Interviewer: An arginine on one of the target's helices meets all three loops of this nanobody. The target is a bacterial cyclic nucleotide-binding domain-containing protein: MQETPSLQDNYRVLELLRSIDKFKPFSEDDLQALLRLGRLRKFDADEIIIREGEDDSWIYFLLTGSAAVMKHQKRVRTFNRSGDIFGEMSILDGQPRSATIRATKVTLLLGVDGSLINSKYKENNLAFCYTLYRLFAEVLAERLRLTTAENVELHRQLQHHQSGR

The starting nanobody, numbered sequentially along its chain, is: EVQLVESGGGLVQPGGSLRLSCAASGFTFSRFGMSWVRQAPGKGLEWVSYINESGSTTNYADSVKGRFTISRDNSKNTLYLQMNSLRAEDTASYYCARNLAGPDFFDVWGQGTLVTVSS

In silico complex, binder last:
């Protein structure tokens, strides 16, 4: 893994973020806050981005590339769209990482240390924190809808199987 | 939408030459430094060369210094790589990329163009 220093005043990364739909709700000031707190992290194919059981608080936004969530040696989810978010659960619930996430090709991420958001940045940047947490809520709501739909389908398949239909 | 489209690859004999082109669209080309990177079959990405926004500063990997020349034409939104004295070790898919933070942080958007150096 390779990492930049602070992205403060990096207009190239700012231009990239503006081109990604997920970042459109962020004001100019909010994007500058992301740059101050954030770093680029680059991962090679098959490199581990998040290791299950680790106590870390990094939140990632996918810029380019692809990553897969691994659980019990199985791929359970793929992130491959610019603006996809992962790692947010540890900041929300304070638990160790629940799954391993692995790059499936060369992957470029915007990484933010969630501990900085919780400890000292929040008091002076309420609009930014509101936008960021609203975005997390939207991501979690969409994931819940998908999981609920899958659960309903599995129950329908089980009923069909038990009835011999 | 950012697009980088590479062309000019092909089969060439050792000692031969090729010129690669990269057509850029969907962003302000002249505001980005640009790189060529390559991937040999079954290997990771290897940085090859860098050129700054105006074209006034260039850098090369040691493996290609003196043989490859990077250039750009900002009026045509096009990046070039002139490859001379090609060797079998240069066989790879070649990609152009935008530099986001120094020479090591770049984004790759295209499918690349295959260069095969074989007798």

How do they fit together?

Designer: That arginine, the target's R12, forms a salt bridge with the binder's E53 and contacts its R31, F32 and L100. CDR3 also reaches the target's N-terminal loop and the strand bearing L40 and K42. Every structure and outcome here is a computational prediction, not a measurement.

Interviewer: What about F to Y at both position 32, in CDR1, and position 105, in CDR3?

Designer: That is predicted to weaken binding sharply. F32 lies against the target's R12 and E15, and F105 against Q2, E3, T4, L40 and K42. The variant has no reliable pose; either added hydroxyl might be hard to accommodate.

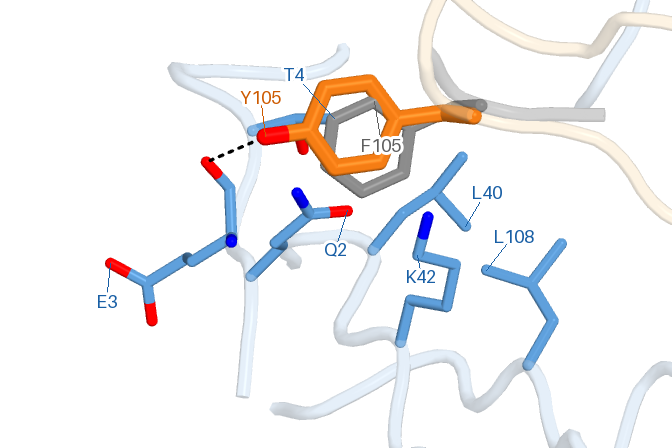
F to Y at position 105 near the target's T4, L40 and K42, with the old side chain gray, the new orange and target residues blue. These views use one predicted model apiece and draw its polar contacts as dashes; some don't hold up in repeat predictions, and the text doesn't count them.

Interviewer: And F to L at position 105 with F to I at position 106?

Designer: Expect these to hurt badly. No convincing complex emerges. Since F106 only grazes the target's K42 and L108, losing the broad ring of F105 is the likelier cause, though neither mutation is isolated.

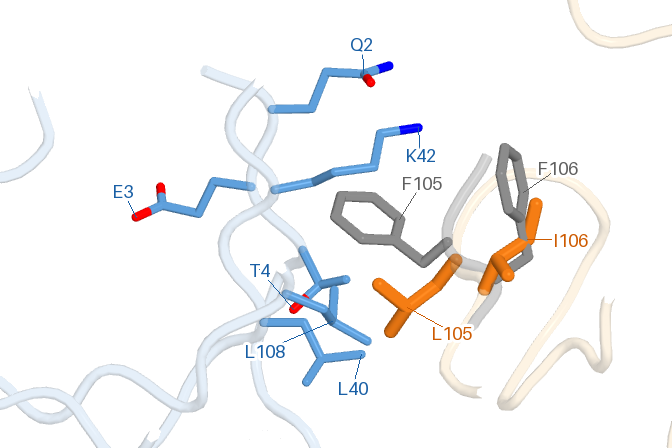
F to L at 105 and F to I at 106, overlaid on the earlier pose near the target's L40, K42 and L108.

Interviewer: Take R to I at position 31, in CDR1, with D to S at position 104, in CDR3.

Designer: Predicted binding weakens greatly, and the placement becomes uncertain. R31 makes backbone hydrogen bonds to the target's Y11 and R12, and D104 to K42. Such bonds can survive side-chain changes, so the explanation is unclear.

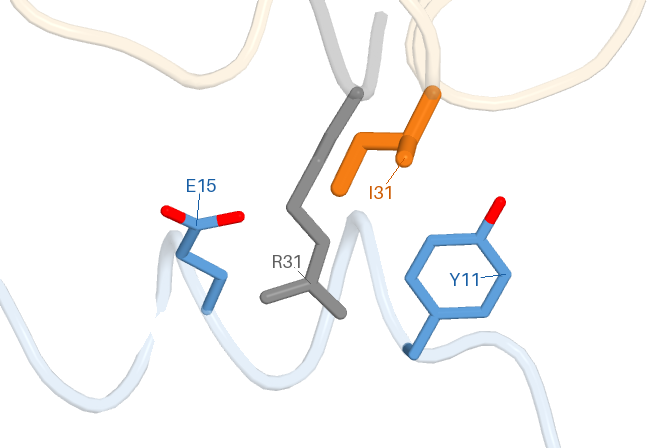
R to I at position 31 beside the target's Y11 and E15.

Interviewer: What does F to Y at position 106 do?

Designer: It is predicted to strengthen binding, making this variant the current lead. Tyrosine skims the target's K42 and L108 just as phenylalanine does, so the contacts don't explain the gain.

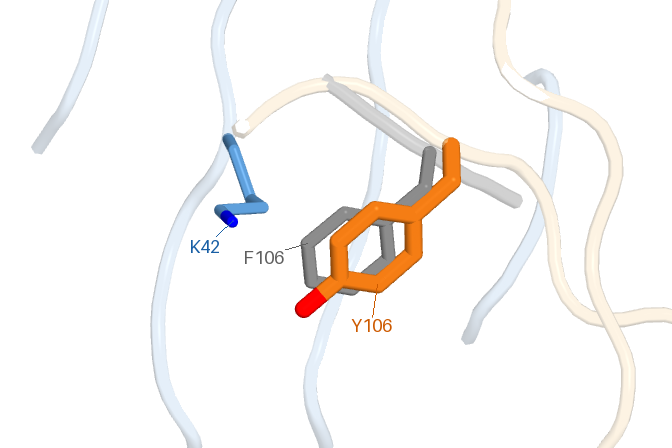
F to Y at position 106 beside the target's K42.

Interviewer: And N to Q at position 99, in CDR3?

Designer: This is expected to hurt considerably. Both amides only brush the target's R12. Elsewhere, the binder's E53, L100 and F105 gain contacts, while framework residues L45 and W109 lose theirs with the target's V106, L16 and T64. That suggests a shifted pose without establishing the cause.

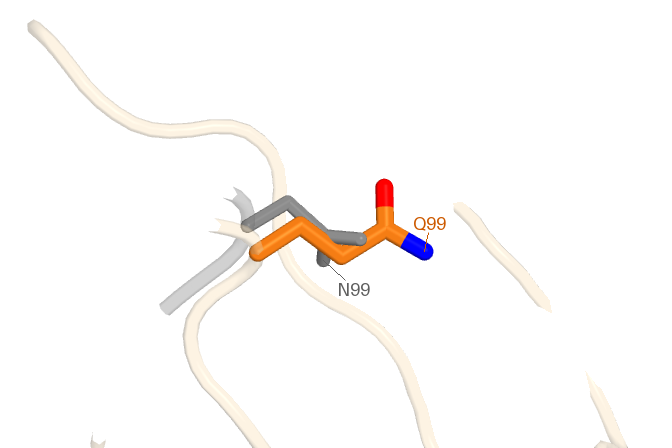
N to Q at position 99, with no target residue close enough to draw.

Interviewer: How about R to Y at position 31 with F to L at position 32?

Designer: The pair is predicted to weaken binding severely. The original residues cover the target's helix at Y11, R12 and E15; the replacements yield no dependable pose. Moving the aromatic ring one position along may spoil that fit.

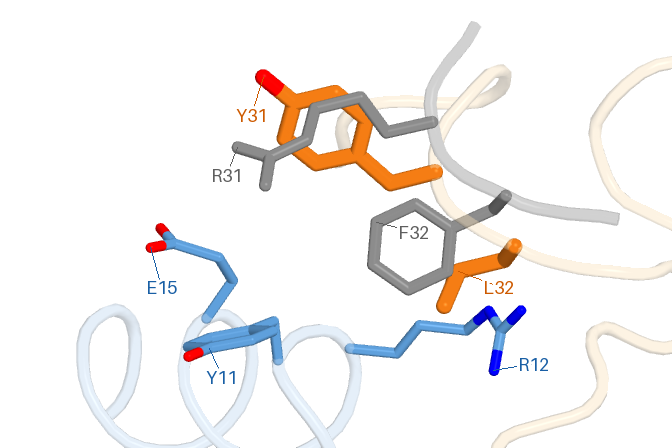
R to Y at 31 and F to L at 32 near the target's Y11, R12 and E15.

Interviewer: What happens with A to Y at position 101, in CDR3?

Designer: On the current lead, it is expected to hurt a great deal. Alanine sits lightly against the target's T4, N10 and L40, and with tyrosine the docking is unresolved. The larger side chain may not settle in this version of the binder.

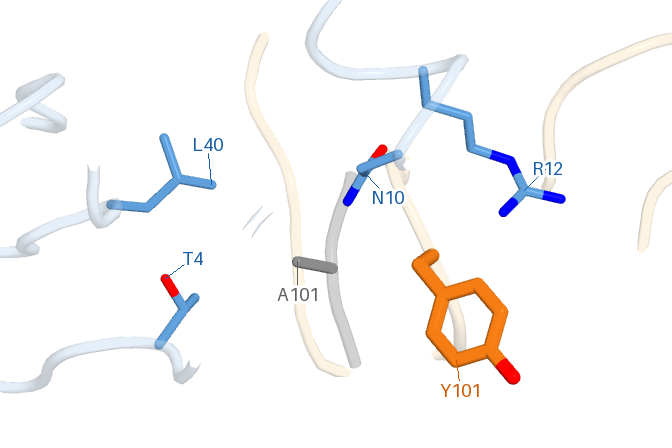
A to Y at position 101, overlaid on the earlier pose near the target's T4, N10, R12 and L40.

Interviewer: And L to F at position 100?

Designer: Binding is predicted to weaken markedly. L100 nestles among the target's R12, L16 and L40, with a backbone hydrogen bond to N10. Phenylalanine gives no credible pose. It is hydrophobic too, so size or shape is probably the obstacle.

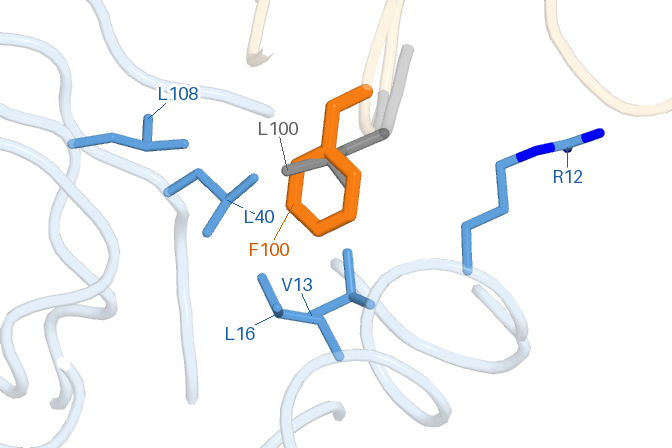
L to F at position 100 among the target's R12, V13, L16 and L40.

Interviewer: Consider F to N at position 32 with R to Q at position 98, at the base of CDR3.

Designer: They are expected to hurt heavily, leaving no well-defined complex. Asparagine cannot supply the flat surface that F32 presents to the target's R12 and E15. R98 hardly reaches the target's L16, but might support its own loop.

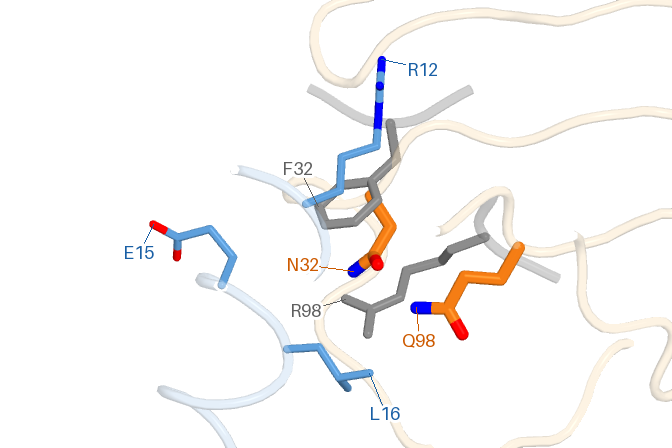
F to N at 32 and R to Q at 98 near the target's R12, E15 and L16.

Interviewer: What about R to I at position 31 with A to Y at position 101?

Designer: Together they are predicted to strengthen binding, and both enter the current lead. I31 rests on the target's Y11 and keeps the backbone bond to R12, though not to Y11. Y101 now lies against the target's T4 and P5, and proline is a natural partner for an aromatic ring. Each mutation appeared earlier in a much poorer variant, so the benefit seems to depend on their combination.

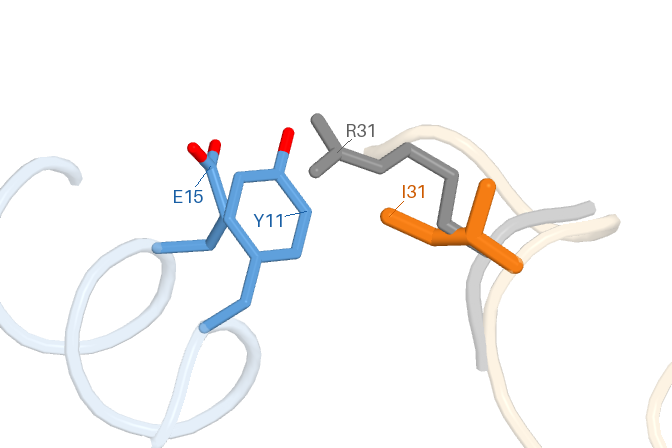
R to I at position 31 alongside the target's Y11 and E15.

Interviewer: And Y to A at position 106?

Designer: Predicted binding is essentially unchanged, so the current lead stays. Alanine retains a faint contact with the target's L108 but leaves K42. The binder's I31 gains packing on R12, and F105 on L108, while the L45 and W109 contacts disappear. The ring at 106 appears dispensable here.

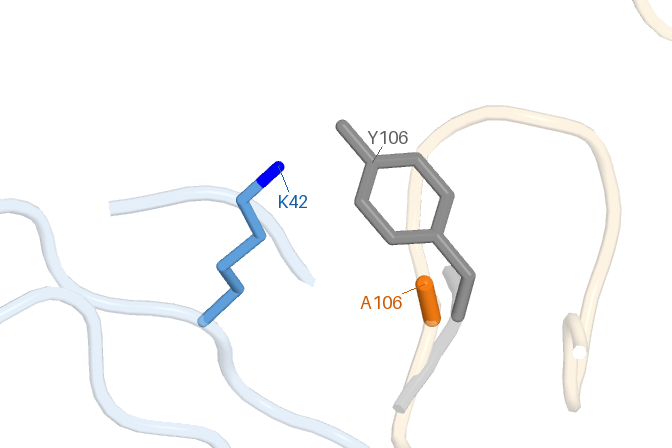
Y to A at position 106 beside the target's K42.

Interviewer: Suppose N to Q at position 99 accompanies Y to A at position 106.

Designer: That is expected to help, and the current lead takes both. Q99 still just brushes the target's R12, and A106 grazes T64 and L108. F105 again gains L108, and the same framework contacts go, so contacts explain little. Glutamine fared badly in an earlier design with Y106; perhaps alanine leaves it room within the loop.

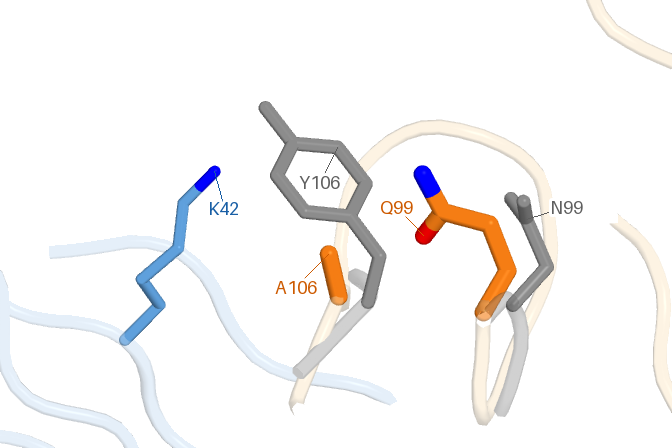
Y to A at 106 and N to Q at 99, with the target's K42.

Interviewer: In CDR2, what about E to D at position 53 with S to G at position 54?

Designer: They make little difference to predicted binding and aren't kept. Aspartate preserves the salt bridge to the target's R12, and neither residue at 54 makes steady contact.

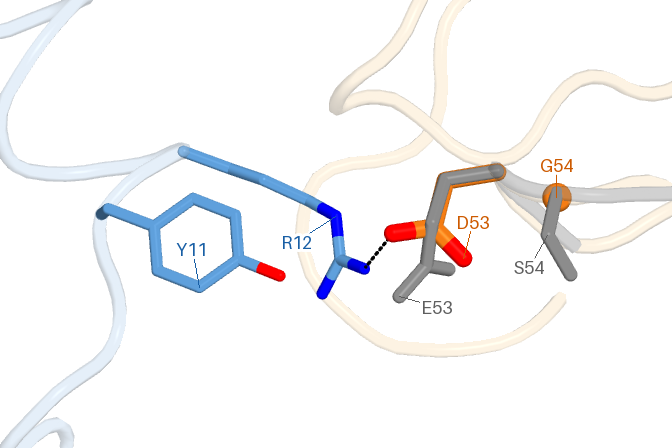
E to D at 53 and S to G at 54 near the target's Y11 and R12.

Interviewer: And E to D at position 53 alone?

Designer: Binding is expected to stay about level, so E53 remains. The shorter acid still pairs with the target's R12, whose long, flexible side chain can presumably adjust.

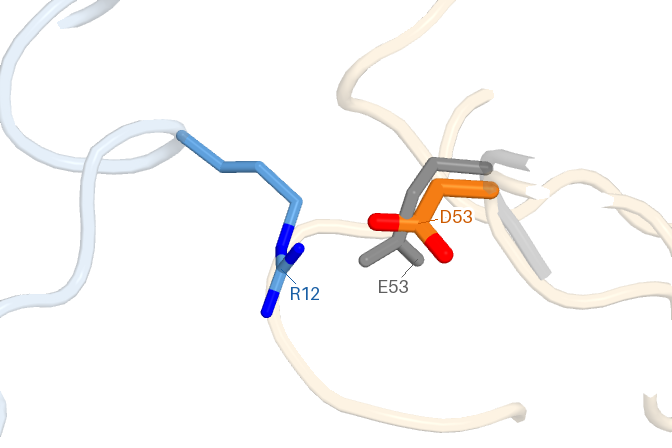
E to D at position 53 beside the target's R12.

Interviewer: What of N to D at position 52 with E to D at position 53?

Designer: The prediction hardly moves, and the current lead stands. The bridge to the target's R12 persists, while the extra acid at 52, like the asparagine, finds no lasting partner on the target.

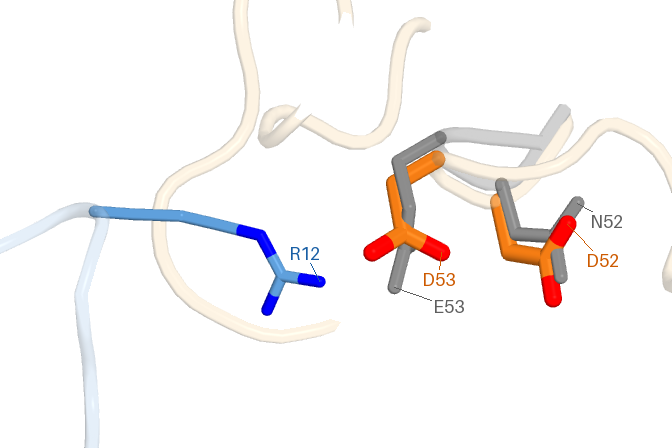
E to D at 53 and N to D at 52 near the target's R12.

Interviewer: How about F to D at position 32 with L to Q at position 100?

Designer: These are predicted to weaken binding drastically, with no trustworthy pose. Aspartate replaces a ring beside the target's acidic E15, risking repulsion. Glutamine brings a polar amide where leucine meets the target's hydrophobic V13, L16 and L40. Either could be responsible.

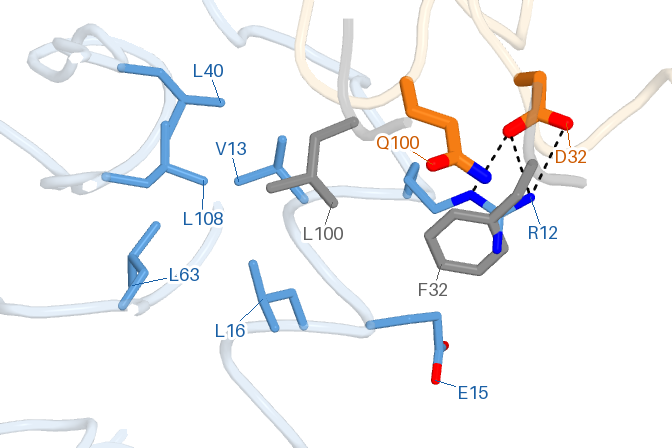
L to Q at 100 and F to D at 32 near the target's R12, V13, E15, L16 and L40.

Interviewer: And R to E at position 98 with Y to K at position 101?

Designer: The combination is expected to hurt substantially. The binder's position becomes unclear. Lysine gives up the ring that rests on the target's T4 and P5, while reversing the charge at 98 may disturb CDR3.

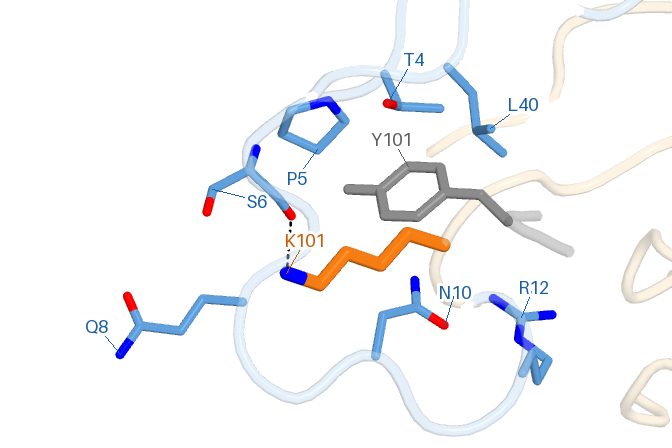
Y to K at position 101 near the target's T4, P5, N10 and R12.

Interviewer: What about L to K at position 100 with Y to R at position 101?

Designer: They are predicted to weaken binding steeply, and no clear arrangement emerges. Both packing residues become positively charged near the target's R12. Repulsion and the cost of burying charge against V13, L16 and L40 are plausible reasons.

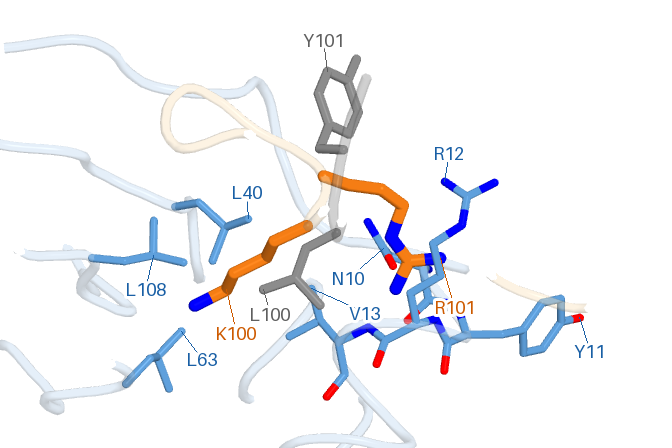
Y to R at 101 and L to K at 100, overlaid on the earlier pose near the target's R12, V13 and L40.

Interviewer: Which design comes out best overall?

Designer: The one carrying I31, Q99, Y101 and A106. It is predicted to bind far better than the start, with moderate confidence in its interface: EVQLVESGGGLVQPGGSLRLSCAASGFTFSIFGMSWVRQAPGKGLEWVSYINESGSTTNYADSVKGRFTISRDNSKNTLYLQMNSLRAEDTASYYCARQLYGPDFADVWGQGTLVTVSS

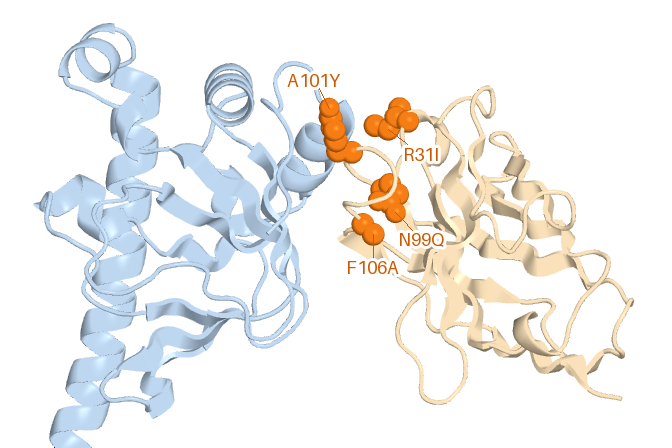
The whole final complex, with the target pale blue, the binder pale orange and side chains differing from the start as orange spheres.

Interviewer: So what does this target want from a binder?

Designer: The predictions favor leucine at binder position 100, against the target's R12, V13, L16 and L40. They favor keeping F32 against R12 and E15, and F105 across the N-terminal loop and strands, though neither was changed alone. Either acid at 53 serves R12. The binder's T28 hydrogen-bonds to E15, and D104 to K42.

They also favor mutations in pairs: I31 on the target's Y11 with Y101 on T4 and P5, and Q99 with a small residue at 106. Avoid a ring at 100, be wary of polar or charged replacements at 32, 100 and 101, and don't assume that a mutation behaves alike in every background.